Client: Which surface of this heavy-metal-binding protein does the binder cover?

Target: MPKRGGTTMILTTTDSIQGKNVSQYLGIVASVILTVLPGGNKMMGNAIDNFTKQAQDDLEKKAAKLGADAVIGLKFATQGNNFMLLGTAVKLS

Starting minibinder: QLNERKDRADAKHASELKGAKTMDEFKDVMKRIAKFRGIDIDVDDVFDKIKDYLDFDPEGGGYFVSINADDPEVDDDVIELVLELQEIYQEAQ

This is the structural model for those sequences.
């Protein structure tokens, strides 16, 4: 299956993409997921994959509105009951 | 004192949410929470909406809630209930 729907955007935790140059920095994009995890730490494994998927989809939409080719420097954070994902939207050349 | 009674109830409700193995059980706990906290929400209606944001975690043995805070399609009543549930876990953790 071609990866055309919603996944044409490169998302990475690294500051660079091999073989590509950042031609423009477009700004920070972030996504916040509100969570309730009754299972606590035991529940975290599968729940994180779910949160990450939701947050990545949201970041792709936000970065696309800015005209980005990629989101680099992705960082994951939790604070209390919230899961946060943020990165820098860029154009590549 | 009211704060001590609230703390004990929050701990009990957090344990009950953790132990809920079916959506009906999870909903029943939500009803008890709403009654105790005096929340003026139609829990049956809100639950029909929130169930789209519930997932079962077999590793954790229960349900968790995850909602994109910025999603305009998420009903405000659902957000309000999730924030109330988060308060229970903040108190119990």

Consultant: It covers a target strand, Val32 to Val36, the following loop, a neighboring helix, and Asn81 and Asn82. The binder's second strand pairs with the target strand. These structures are predicted, and every binding verdict is computed from them rather than measured. Each trial makes binder replacements in the parent sequence, the best design so far.

Client: I can only fund gains in binding. Does Q86S qualify?

Consultant: Gln86, in the binder's fourth helix, hydrogen-bonds to target Thr35, Asn81 and Asn82. It doesn't qualify: predicted binding drops sharply, with no reliable pose. Serine is probably too short to bridge those partners.

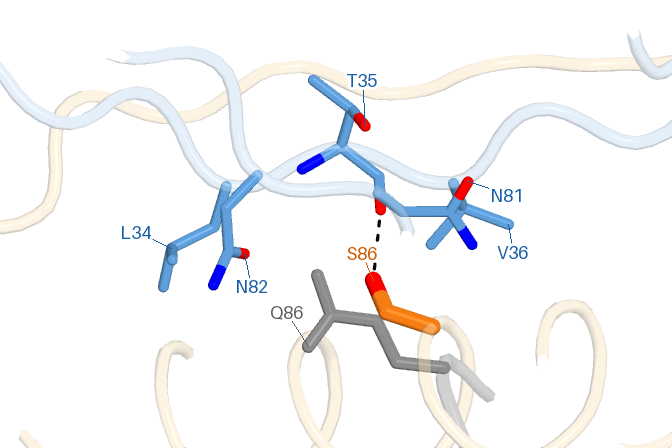
Q86S near target Thr35, Asn81 and Asn82, with the old side chain gray, the new orange and target residues blue. Here and below, any dashes link polar atoms that lie close in one sampled model; only those that persist from model to model count as bonds in the text.

Client: Is S66Y a better binder than the parent sequence?

Consultant: Ser66, on the pairing strand, hydrogen-bonds to target Asn50 and Gln54 and touches Phe51. The variant is predicted to be poorer. Tyrosine reaches target Ala47, but both original bonds go, and binder Phe64 leaves target Phe51, suggesting crowding.

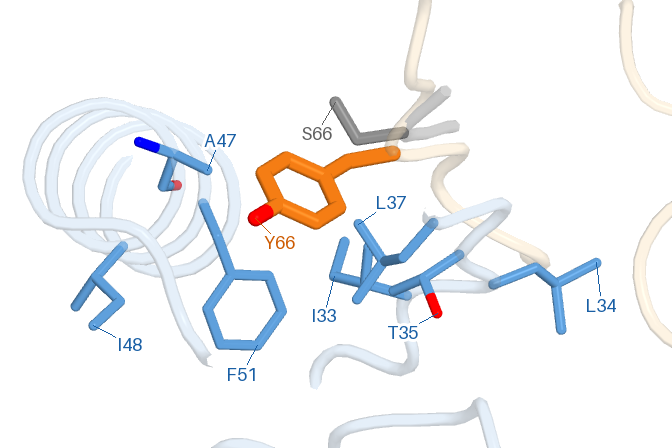
S66Y beside target Ala47 and Phe51.

Client: Would E59D strengthen the grip?

Consultant: This loop glutamate only grazes target Lys42 and Asn46. Yes, modelled binding strengthens, and E59D is kept. Aspartate grazes the same pair, while binder Asp55 and Ser66 lose bonds to target Asn50, so contacts don't explain the gain.

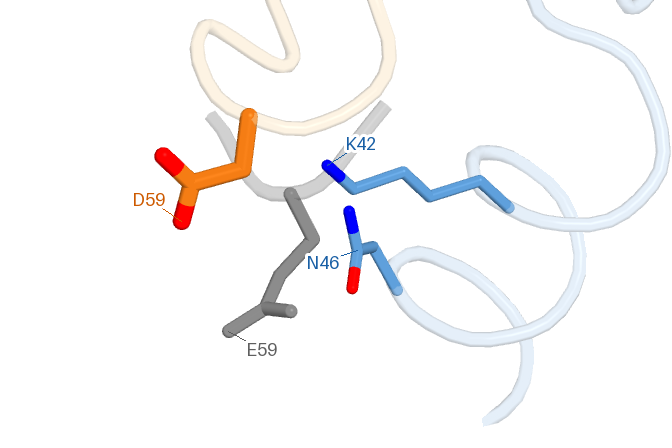
E59D near target Lys42 and Asn46.

Client: Should F64Y with S66L bind worse?

Consultant: Phe64 rests against target Leu37, Met43, Ala47 and Phe51; Ser66 contacts target Phe51 and Gln54. No, it should bind better by prediction, and both stay. Tyrosine adds hydrogen bonds to target Asn46 and Asn50, while leucine covers target Ile33, Thr35, Asn50 and Phe51. Either the added bonds or the greasy packing could be responsible.

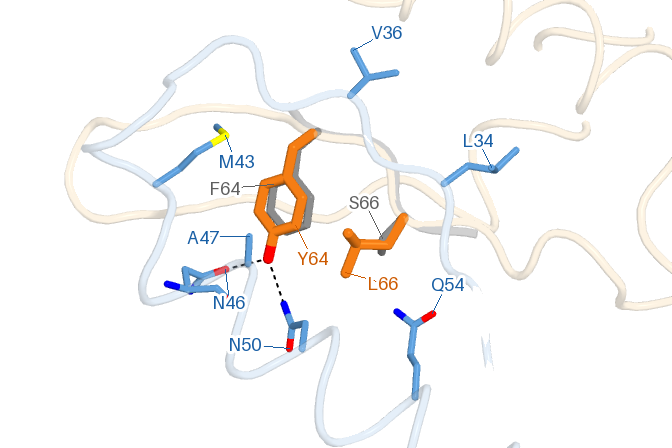
F64Y and S66L near target Asn46, Ala47 and Asn50.

Client: Does L17E earn a place in my budget?

Consultant: Leu17, in the first helix, has no lasting target contact in this parent sequence. It doesn't: computed binding plunges, and the pose is uncertain. A charge might disrupt the binder's own packing.

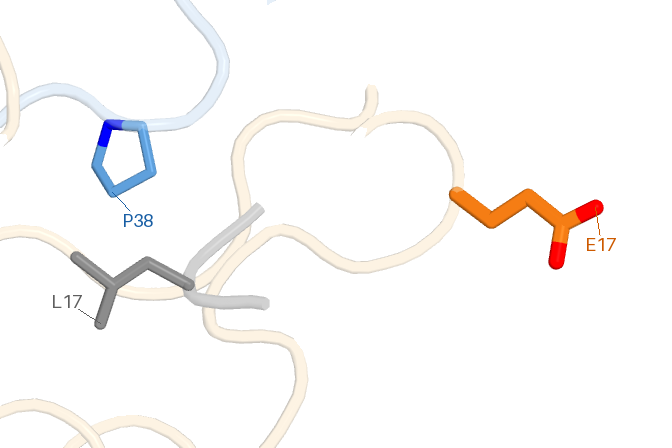
L17E near target Pro38, with the variant overlaid on the earlier pose.

Client: Is G60D the better binder?

Consultant: Loop residue Gly60 makes no consistent contact. No, it is predicted to be poorer. Aspartate merely brushes target Pro38, Gly39, Lys42 and Met44; perhaps the loop needs glycine's flexibility.

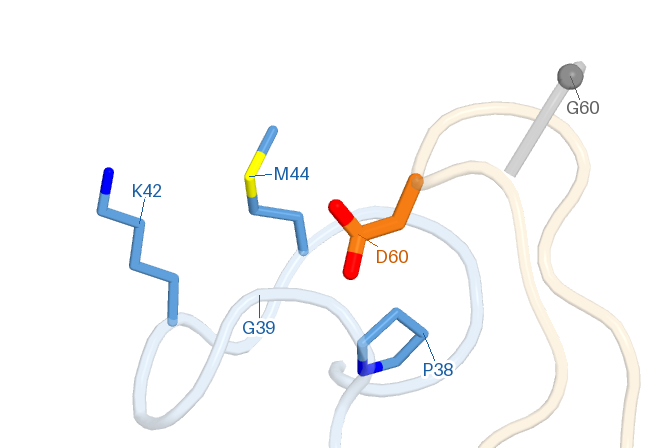
G60D near target Pro38, Gly39, Lys42 and Met44, with the old binder overlaid on the new pose.

Client: Would K18A with G61S tighten the hold?

Consultant: Lys18, in the first helix, leans on target Pro38; Gly61, starting the pairing strand, has no regular partner. No, the modelled hold weakens greatly. Alanine hardly reaches Pro38, serine skims target Lys42 and Met43, and binder Tyr64 loses target Asn46. Either replacement could be at fault.

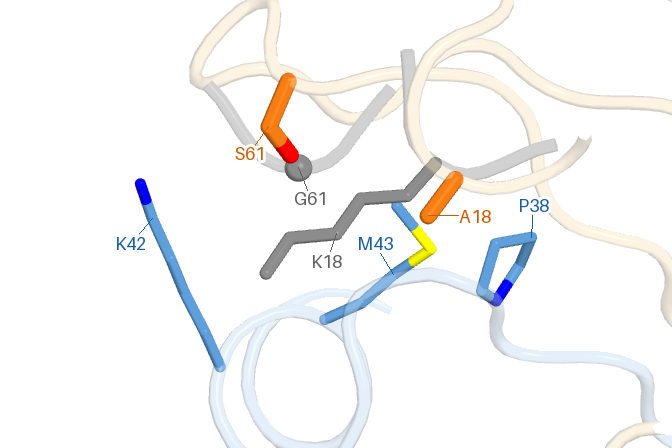
K18A and G61S near target Pro38, Lys42 and Met43.

Client: Should we expect worse binding from L66E?

Consultant: Leu66 sits against target Ile33, Thr35, Asn50 and Phe51. Yes, far worse is predicted, without a trustworthy pose. Burying a charge beside isoleucine and phenylalanine is probably costly.

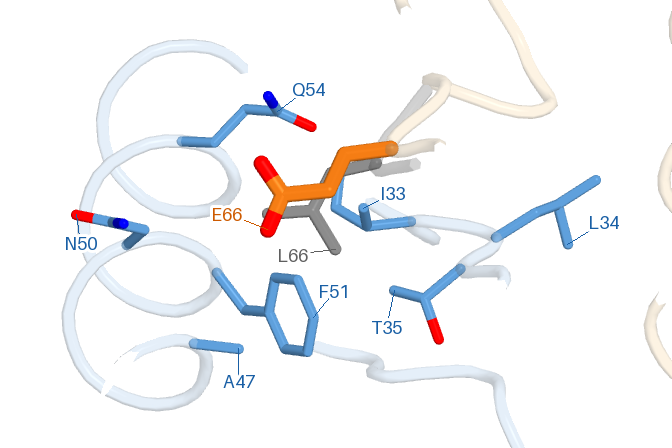
L66E near target Ile33, Thr35, Asn50 and Phe51.

Client: Does F56L with D70S qualify as a gain?

Consultant: Phe56, on the first strand, grazes target Asn46. Loop residue Asp70 forms a salt bridge with target Lys62 but lies near negative Asp58. It doesn't; predicted binding is flat, so the parent sequence stands. Leucine makes no stable contact, and serine hydrogen-bonds to Lys62. Lost attraction and relieved repulsion may cancel.

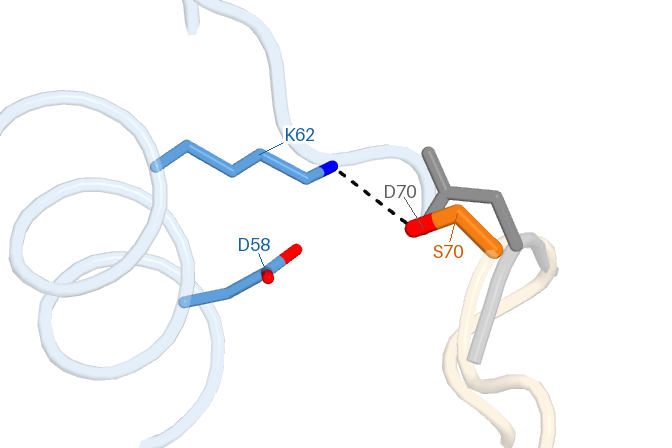
D70S near target Asp58 and Lys62.

Client: Does V65L outperform the parent sequence?

Consultant: Val65 pairs backbones with target Val36 and packs against it. Yes, it is the better predicted binder, and is carried forward. Leucine keeps the same contacts, so they don't explain the gain, though it may fill the space better.

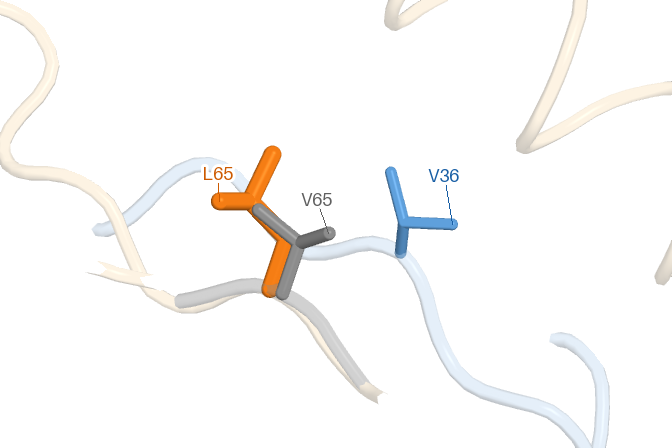
V65L against target Val36.

Client: Would I67K with Q93E firm up the grip?

Consultant: Ile67 pairs backbones with target Leu34 and packs against it; terminal Gln93 contacts target Pro38, Gly39 and Gly40. No, the computed grip weakens. Lysine keeps only the backbone pairing, glutamate lets go, and binder Ala69 stops packing on Leu34. Either loss might matter.

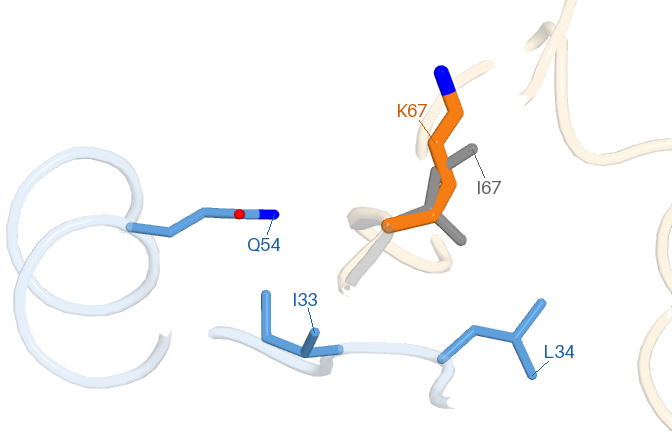
I67K near target Ile33, Leu34 and Gln54.

Client: Is D55H with Y89L likely to bind worse?

Consultant: Asp55, on the first strand, scarcely meets target Asn50; Tyr89, in the fourth helix, covers target Val36, Leu37 and Pro38. No, it is expected to bind better, and both are adopted. Histidine packs against target Asn50 and hydrogen-bonds to Gln54. Leucine keeps tyrosine's partners, and binder Leu17 now touches target Pro38. Both replacements plausibly help, but neither is tested alone.

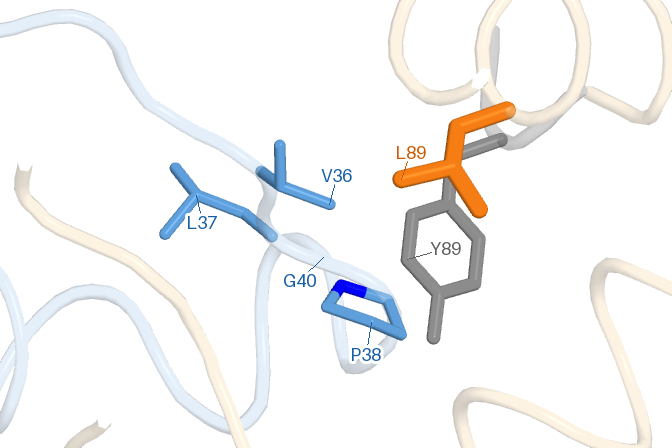
Y89L near target Val36, Leu37 and Pro38.

Client: Is G61H with L65P worth funding?

Consultant: Gly61 now skims target Gly39 and Met43, while Leu65 pairs with target Val36. It isn't; predicted binding falls steeply. Histidine contacts target Lys42 and Met43. Proline, lacking a backbone NH, loses the Val36 pairing despite bonding to target Thr35. That is a likely cause, though losing glycine may contribute.

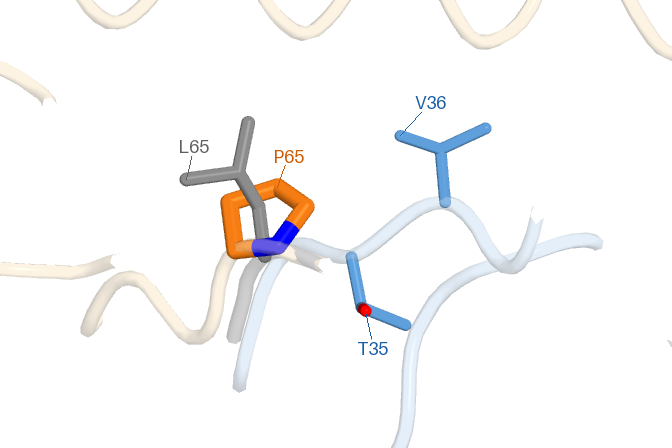
L65P near target Thr35 and Val36.

Client: Does F56S with L66M make a better binder?

Consultant: Phe56 brushes target Asn46; Leu66 covers target Ile33, Thr35, Asn50 and Phe51, its backbone bonding to Gln54. No, a much poorer one is predicted. Serine has no lasting contact, and methionine trades packing on target Thr35 for Gln54. Methionine may fit less snugly, or losing phenylalanine may loosen the binder's fold.

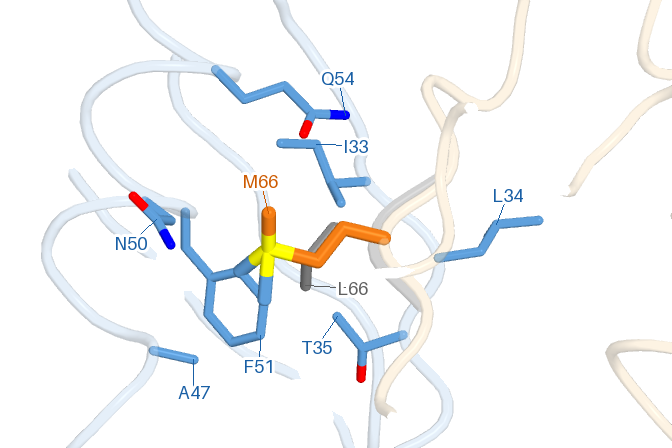
L66M near target Ile33, Thr35, Phe51 and Gln54.

Client: Would L85I strengthen binding?

Consultant: Leu85, in the fourth helix, touches target Val36. No, modelled binding stays roughly level, so leucine remains. Isoleucine keeps that contact, which apparently accepts either shape.

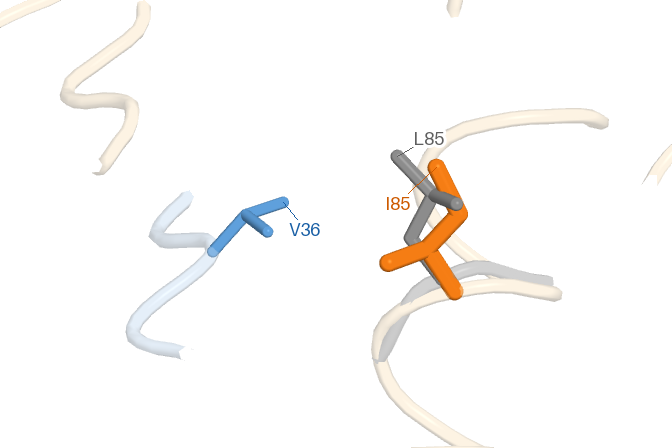
L85I against target Val36.

Client: Should K18I with Y64W bind worse?

Consultant: Lys18 contacts target Pro38 and Gly39, near positive Lys42. Tyr64 lies against target Leu37, Met43 and Ala47 and hydrogen-bonds to Asn46 and Asn50. Yes, far worse, by prediction. Isoleucine keeps only Pro38; tryptophan packs but makes none of those bonds. Binder His55 also loses its partners. The missing bonds may matter, but blame cannot be divided.

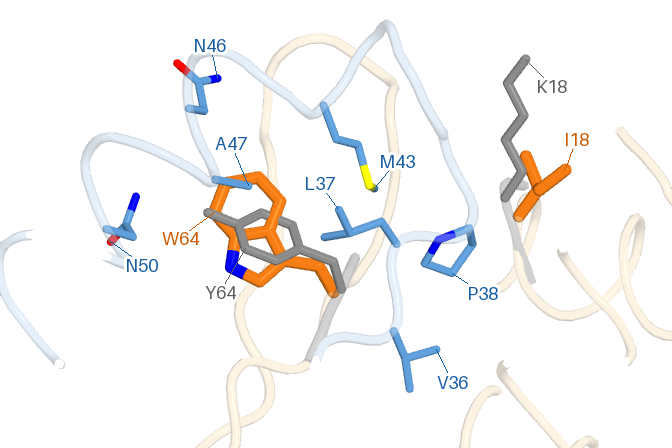
K18I and Y64W near target Pro38, Met43, Asn46 and Asn50.

Client: Does Y63L qualify for the budget?

Consultant: Tyr63, on the pairing strand, only grazes target Pro38 and Met43. It doesn't; computed binding is about unchanged. Leucine is equally peripheral, which probably explains why.

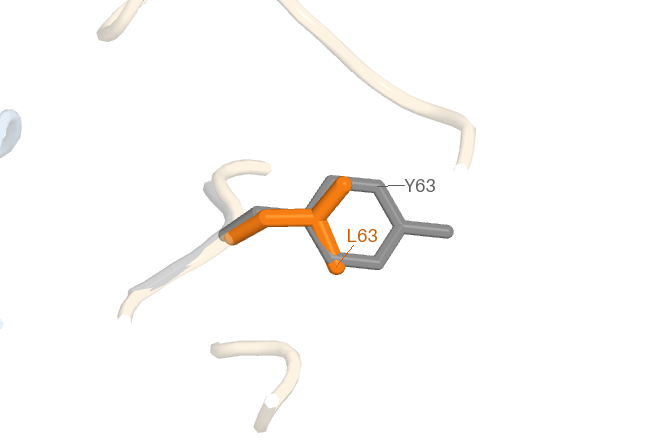
Y63L, with no target residue close enough to draw.

Client: Which design is best overall?

Consultant: The one carrying D55H, E59D, F64Y, V65L, S66L and Y89L. It is predicted to bind far better than the start, with a confident interface.

Final sequence: QLNERKDRADAKHASELKGAKTMDEFKDVMKRIAKFRGIDIDVDDVFDKIKDYLHFDPDGGGYYLLINADDPEVDDDVIELVLELQEILQEAQ

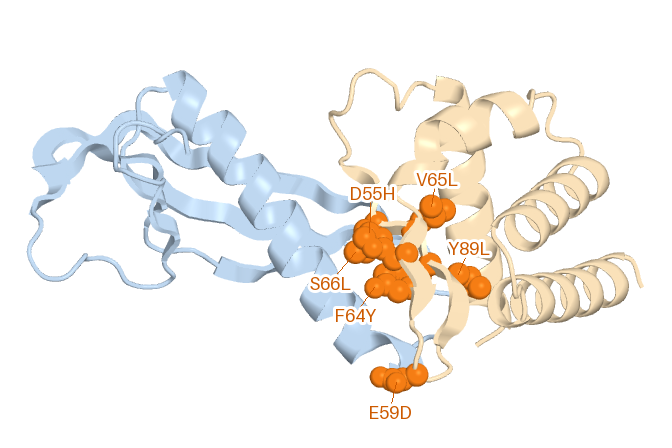
The final complex, target pale blue and binder pale orange, with changed side chains as orange spheres.

Client: What does this target want from a binder?

Consultant: The predictions favor a strand whose backbone at binder positions 65, 67 and 69 pairs with target Val36, Leu34 and Val32. Greasy side chains at 65, 67, 85 and 89 cover that target strand. They favor leucine at 66 against target Ile33 and Phe51, and glutamine at 86 reaching target Thr35 and Asn82. Binder Tyr64 and His55, each introduced with another replacement, suit the target helix's amides by combining packing with hydrogen bonding. The shorter acid is preferred at 59.

They disfavor glutamate at 17 or 66, tyrosine at 66, serine at 86 and aspartate at 60. Paired trials also caution against proline at 65, lysine at 67, tryptophan at 64, methionine at 66, and replacing binder Lys18 or Gly61.